Scientist: The target is the DUF6292 domain-containing protein from Amycolatopsis.

Target sequence: MSSLIDSDVEYRFNRGLRGYLEAVTSALGIGLESCTVDLDTPVSAYIAIDWRLARFPGRDVALIWDEQHGWAATIEAGCGEDVIVLAYLGGDEVLPDPRQVVRFLAALRADDHSLGQPDPPGIRQPGNHDELLDRLG

Starting minibinder: RFKFRIYYMGGGRSEEDVEEMAALLENARDDLSDEDFRFFSALVENVPNYGINVEQFRAILERAVRRRAQ

Computed backbone of the complex, before any changes:
Amino acid sequence: MSSLIDSDVEYRFNRGLRGYLEAVTSALGIGLESCTVDLDTPVSAYIAIDWRLARFPGRDVALIWDEQHGWAATIEAGCGEDVIVLAYLGGDEVLPDPRQVVRFLAALRADDHSLGQPDPPGIRQPGNHDELLDRLG
Amino acid sequence: RFKFRIYYMGGGRSEEDVEEMAALLENARDDLSDEDFRFFSALVENVPNYGINVEQFRAILERAVRRRAQ
Repeated sequence: MSSLIDSDVEYRFNRGLRGYLEAVTSALGIGLESCTVDLDTPVSAYIAIDWRLARFPGRDVALIWDEQHGWAATIEAGCGEDVIVLAYLGGDEVLPDPRQVVRFLAALRADDHSLGQPDPPGIRQPGNHDELLDRLG
Repeated sequence: RFKFRIYYMGGGRSEEDVEEMAALLENARDDLSDEDFRFFSALVENVPNYGINVEQFRAILERAVRRRAQ
């Protein structure tokens, strides 16, 4: 594992991640402007969803991604500071095909809990963005 | 630099835990808005499907009570 060109790797990782997130938002039928990225460790992203779950009609839904656990579906539990993870997508891929993310969210919307898991999956450790960049391919 | 506070299960969903969450909620009933009470009720009812535990439930419930009091 090399750290010789950290700023170049971080730049390329940032570009690749944003391209991946654009593919996910496009597959969801929403704009990239709904997505916020936080590059502090652990790297994470937040996608605002413009519909609500029937079981929680008063709460906004969001998708959250982070480099350790992958995708999670969440609801807001307070004035924009608190979120509750309803389910993690799971599996062993931190950057799954955008279509898997769409199917995961659609299942939760239909009250189908057969996709995903309640516990956070330990897919990888944070950092080592060379590895993530390879996955973004 | 404030990120979201993320609440998720890594723990028990026993009948005792659900009963404790329900009791915490009933004790807070007069300190919550109708909307917040319905929300936390839905959480307690759906614990088997979603990841939240007693300690995380208590923490987020207490935050909701504090926000209402302000």

All structures and binding effects here are computed rather than measured.

Does mutating binder Gly10 to Tyr and Phe39 to Trp strengthen or weaken the complex?

Colleague: It is predicted to weaken it greatly. Phe39, on the binder's second helix, nestles against target Phe56, Arg59, Ile75, Ala77 and Ile84, while loop residue Gly10 grazes target Asp119. Either larger residue might crowd its site, but the design has no reliable modelled placement to explain the loss.

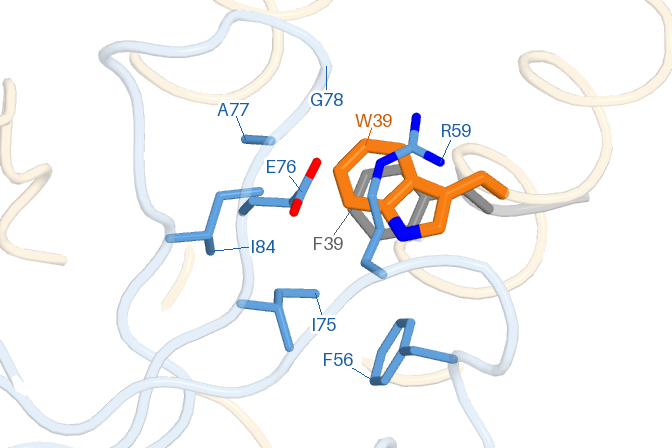
Phe39 to Trp, with the old side chain gray, the new one orange, and target residues including Phe56 and Ile84 blue. Dashes in these pictures mark polar contacts in a single prediction; the text goes by what most predictions agree on, which may be fewer bonds.

Scientist: Would a design with Arg1 to Pro, Lys3 to Arg and Asn46 to Leu outcompete the running best, still the starting binder?

Colleague: Plausibly not; they look evenly matched in the predictions. Pro1 rests against target Asp40, but position 3 loses its salt bridge to target Asp38. Leu46 trades a hydrogen bond with target Arg55 for added packing against target Phe56. Gains and losses may cancel.

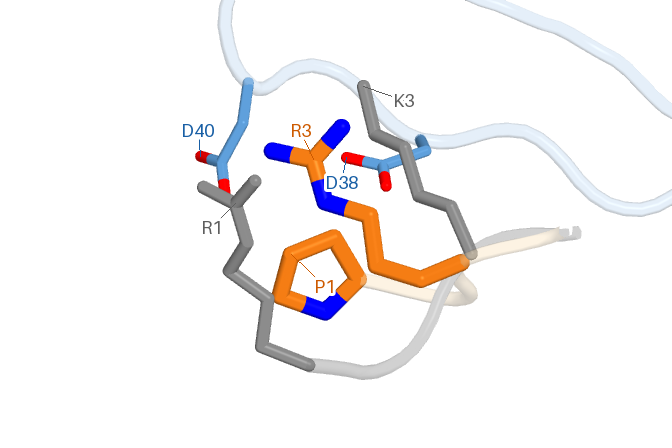
Arg1 to Pro and Lys3 to Arg near target Asp38 and Asp40, with the old binder overlaid on the new pose.

Scientist: Say whether Phe39 to Lys with Tyr50 to Leu hurts or helps binding.

Colleague: It is predicted to hurt. Lys39 pairs with target Glu76 but abandons the hydrophobic patch. Farther along that helix, Tyr50 touches target Arg55, Phe56, Leu86 and His113, whereas Leu50 keeps only Phe56. The new charge pair probably cannot repay the lost packing.

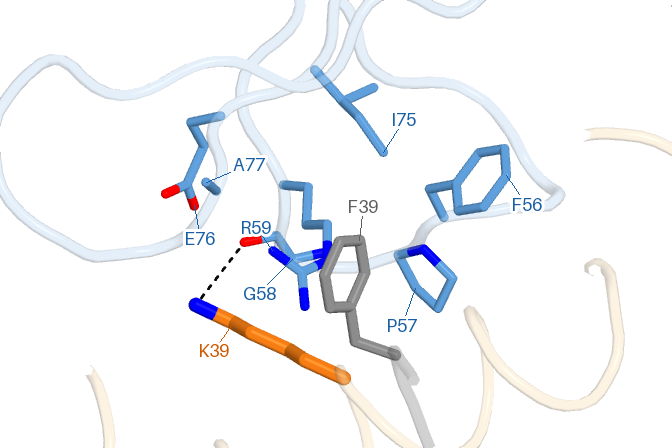
Phe39 to Lys beside target Gly58, Arg59 and Glu76.

Scientist: Would weaker binding be expected from Arg1 to Tyr, Gly51 to Phe and Arg67 to Glu?

Colleague: Yes, weaker binding is predicted. Tyr1 and Phe51 gain packing against target Asp38 and Pro118, respectively. However, position 67, on the third helix, loses a salt bridge to target Asp82 and a hydrogen bond to the backbone of target Ala77. Placing an acid near that aspartate may be costly.

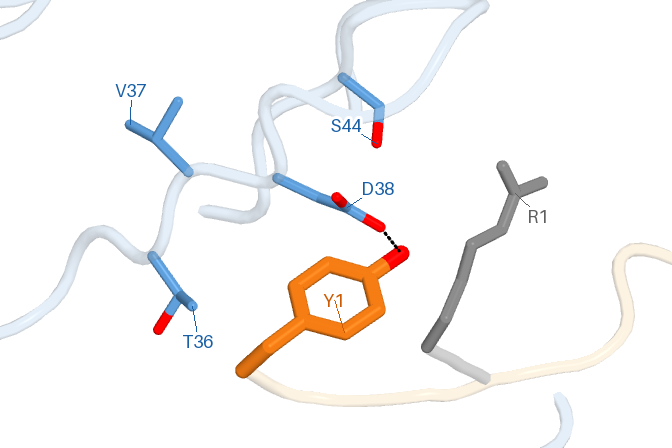
Arg1 to Tyr near target Asp38, with the old binder overlaid on the new pose.

Scientist: Does Lys3 to Arg with Phe4 to Arg strengthen or weaken the complex?

Colleague: Neither, as modelled. The salt bridge to target Asp38 disappears, and Arg4 lets go of target Gly80 and Glu81. It still lies against target Tyr46 and Val83, so its long side chain may partly replace the ring.

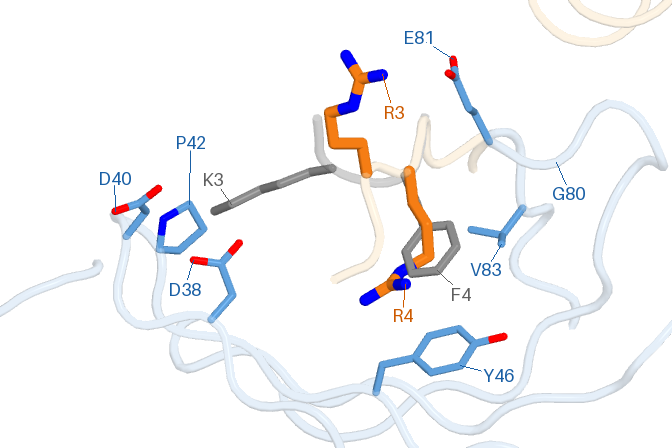
Phe4 to Arg and Lys3 to Arg near target Asp38, Tyr46 and Val83.

Scientist: Would Glu35 to Arg, Asn46 to Leu and Ile60 to Gln together outcompete the running best?

Colleague: No, that design is predicted to lose badly. The binder shifts, and position 35 switches its salt bridge from target Arg59 to target Asp82. Gln60, on the third helix, gives up isoleucine's packing against target Ala77, Asp82 and Ile84. Leu46 appears in an earlier evenly matched design, making the other two mutations likelier culprits.

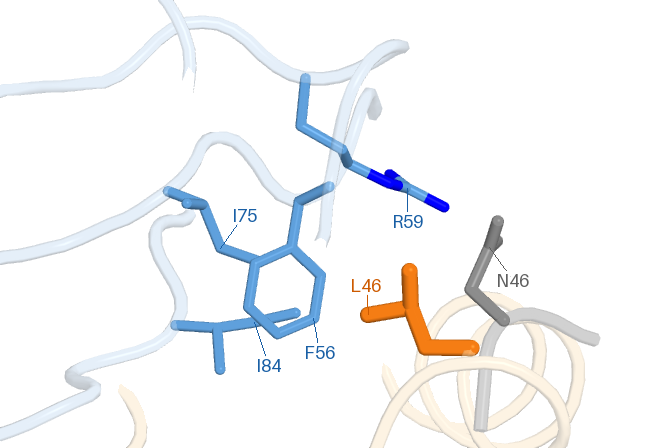
Asn46 to Leu near target Phe56 and Arg59, with the old binder overlaid on the new pose.

Scientist: Say whether Tyr50 to Phe with Ile60 to Phe hurts or helps.

Colleague: It hurts predicted binding. Without the hydroxyl, position 50 loses target Arg55, though it gains target Leu108. Phe60 keeps target Ala77 and Ile84 but loses target Asp82. Both sites border charged residues, so extra hydrophobic character may suit them poorly.

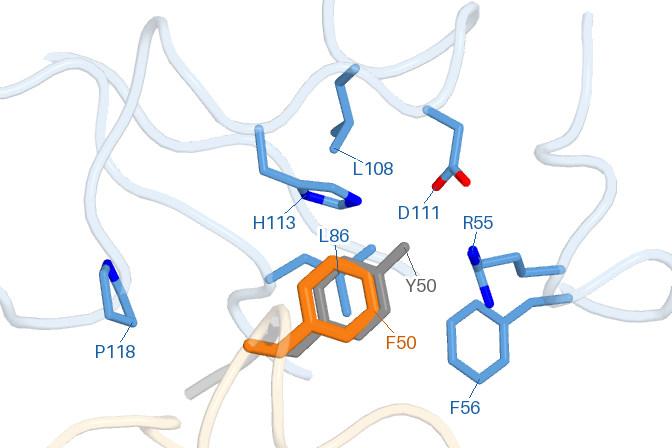
Tyr50 to Phe among target Arg55, Phe56, Leu86, Leu108 and His113.

Scientist: Would Phe39 to Leu with Val47 to Ala be expected to bind less well than the running best?

Colleague: No, better binding is predicted, and this becomes the running best. Leu39 retains target Phe56, Arg59 and Ile84 while releasing target Ile75 and Ala77. Position 47 has no stable target contact before or after. Smaller side chains may let the second helix settle better, though the credit cannot be divided.

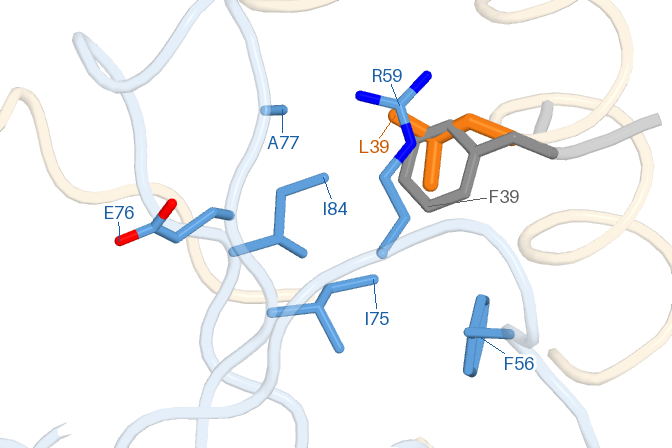
Phe39 to Leu against target Phe56, Arg59 and Ile84.

Scientist: From there, does Met9 to Ala with Asn49 to Glu strengthen or weaken the complex?

Colleague: It weakens the modelled complex. Met9, just beyond the binder's strand, touches target Ile84; Ala9 meets target Pro118 instead. Binder Leu39 also loses target Phe56 and Ile84, while position 49 stays against target His113. Poorer coverage of the hydrophobic patch is a plausible cause.

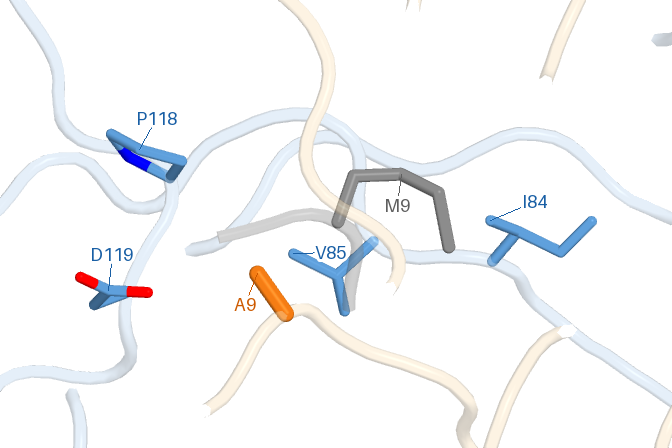
Met9 to Ala near target Ile84 and Pro118.

Scientist: Would Phe2 to Pro with Lys3 to Arg outcompete the running best?

Colleague: Plausibly not; their predicted binding is similar. Phe2 lies across target Thr36 to Asp38 and Ser44 to Tyr46, while Pro2 only brushes Asp38, and position 3 loses its salt bridge there. The contacts don't explain why this costs so little.

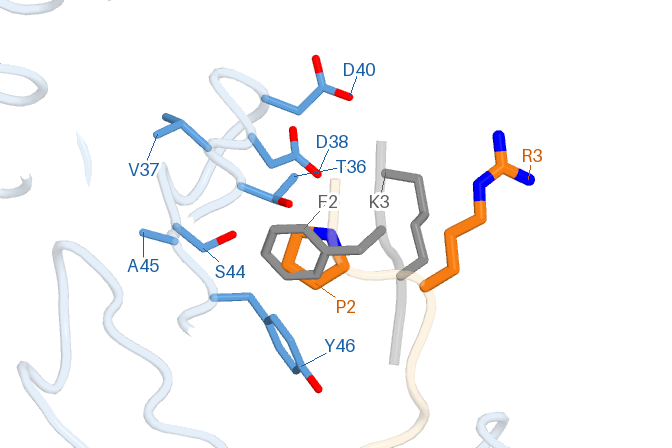
Phe2 to Pro and Lys3 to Arg near target Asp38, Ser44 and Tyr46.

Scientist: Say whether Phe2 to Ala with Gly10 to Ile hurts or helps.

Colleague: It is expected to hurt. Ala2 leaves the target, Ile10 reaches target Pro120, and binder Leu39 loses target Ile84. Since the previous design tolerates losing the Phe2 ring, suspicion falls on replacing the flexible loop glycine with a branched residue.

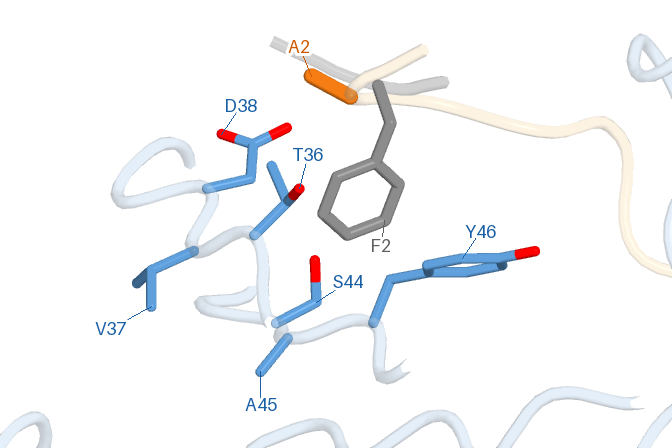
Phe2 to Ala near target Val37, Asp38 and Tyr46.

Scientist: Would weaker binding be expected from Phe2 to Ile, Leu39 to Arg and Arg67 to His?

Colleague: Yes, far weaker binding is predicted. The binder moves, with Arg39 leaving the hydrophobic patch for target Cys79 and Asp82. Neither Ile2 nor His67 holds a lasting contact, and binder Arg5 loses its backbone hydrogen bond to target Glu81. As with lysine, charge at position 39 seems poorly suited.

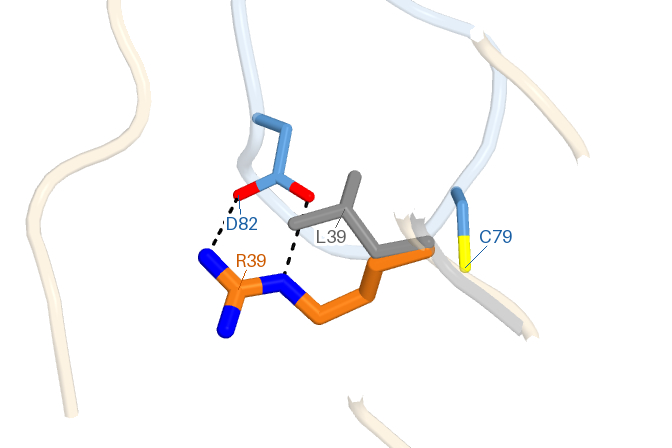
Leu39 to Arg near target Cys79 and Asp82, with the old binder overlaid on the new pose.

Scientist: Does Arg1 to Pro with Leu39 to Phe strengthen or weaken the complex?

Colleague: The prediction is that it weakens it. Position 1 stays free of the target, and Phe39 regains target Ile75 and Ala77, so touching more residues need not help. With Pro1 tolerated in an earlier combination, this suggests leucine fits position 39 better.

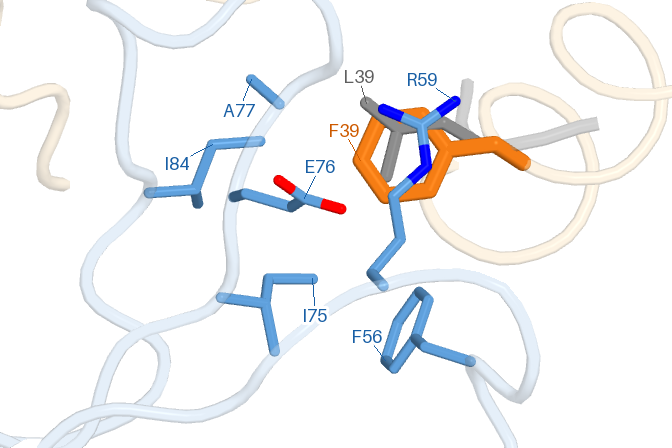
Leu39 to Phe among target Phe56, Ile75, Ala77 and Ile84.

Scientist: Would Lys3 to Arg, Asn49 to Glu and Ile52 to Arg together outcompete the running best?

Colleague: Yes, they are predicted to, and this becomes the running best. Arg3 keeps the salt bridge to target Asp38 and adds hydrogen bonds to the backbone of target Asp40 and Pro42. Glu49 stays against target His113 and pairs with target Arg55. Earlier designs containing Arg3 or Glu49 lack these additions, so context seems to matter. Loop position 52 has no persistent target contact either way, but might act indirectly.

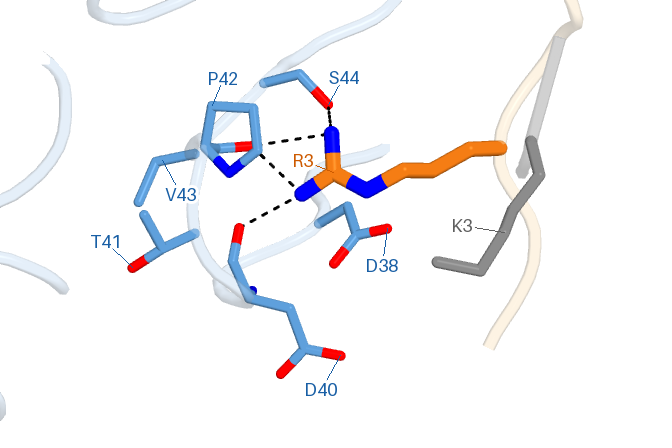
Lys3 to Arg beside target Asp38, Asp40 and Pro42.

Scientist: Say whether Phe2 to Pro, Tyr8 to Phe and Leu39 to Phe hurt or help.

Colleague: They hurt computed binding. Position 2 loses only a faint touch on target Asp38. On the binder's strand, Phe8 keeps target Pro120 but loses target Val85. Phe39 adds target Ile75, again in a losing design, which is consistent with a preference for leucine.

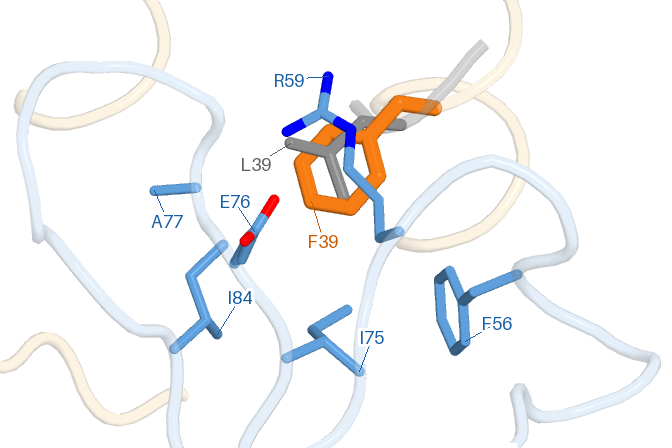
Leu39 to Phe near target Phe56, Arg59, Ile75 and Ile84.

Scientist: Would Tyr8 to Phe with Met9 to Val be expected to bind less well than the running best?

Colleague: Yes, much weaker binding is predicted. Phe8 still touches target Val85 and Pro120, and Val9 still touches target Ile84, so the contacts don't explain it. Tyrosine's hydroxyl or methionine's flexible reach may matter.

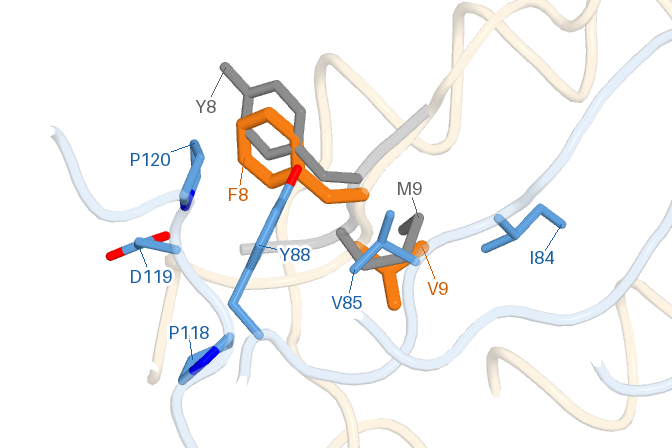
Tyr8 to Phe and Met9 to Val near target Ile84, Val85 and Pro120.

Scientist: Which design is best overall?

Colleague: The one carrying Lys3 to Arg, Phe39 to Leu, Val47 to Ala, Asn49 to Glu and Ile52 to Arg. It is predicted to bind far better than the start, with a confidently modelled interface.

Its sequence: RFRFRIYYMGGGRSEEDVEEMAALLENARDDLSDEDFRLFSALVENAPEYGRNVEQFRAILERAVRRRAQ

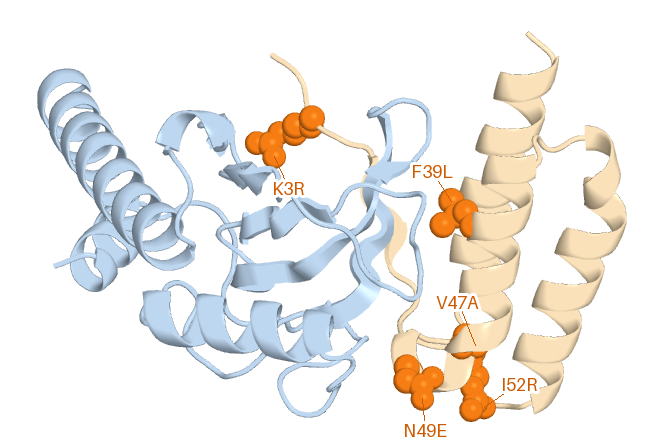
The final complex, with the target pale blue, the binder pale orange and the mutated side chains as orange spheres.

Scientist: What does this target want from a binder?

Colleague: The predictions favor a strand that pairs, through the backbone of binder Arg5 and Tyr7, with target Glu81, Val83 and Val85, followed by tyrosine, methionine and glycine at binder positions 8 to 10. They favor hydrophobic cover for target Phe56 and Ile84, supplied by binder Leu39, Leu43, Tyr50 and Ile60.

Around that patch they favor complementary charges: binder Arg3 for target Asp38, binder Asp36 for target Arg59, binder Glu49 for target Arg55, and binder Arg63 and Arg67 for target Asp82. Binder positions 2 and 4 appear more forgiving.

They disfavor charge or large rings at binder position 39, charge reversal at 35 or 67, bulk at 10, shorter side chains at 9, and replacing Tyr8, Tyr50 or Ile60. Because every design combines mutations, each single-position preference remains an inference.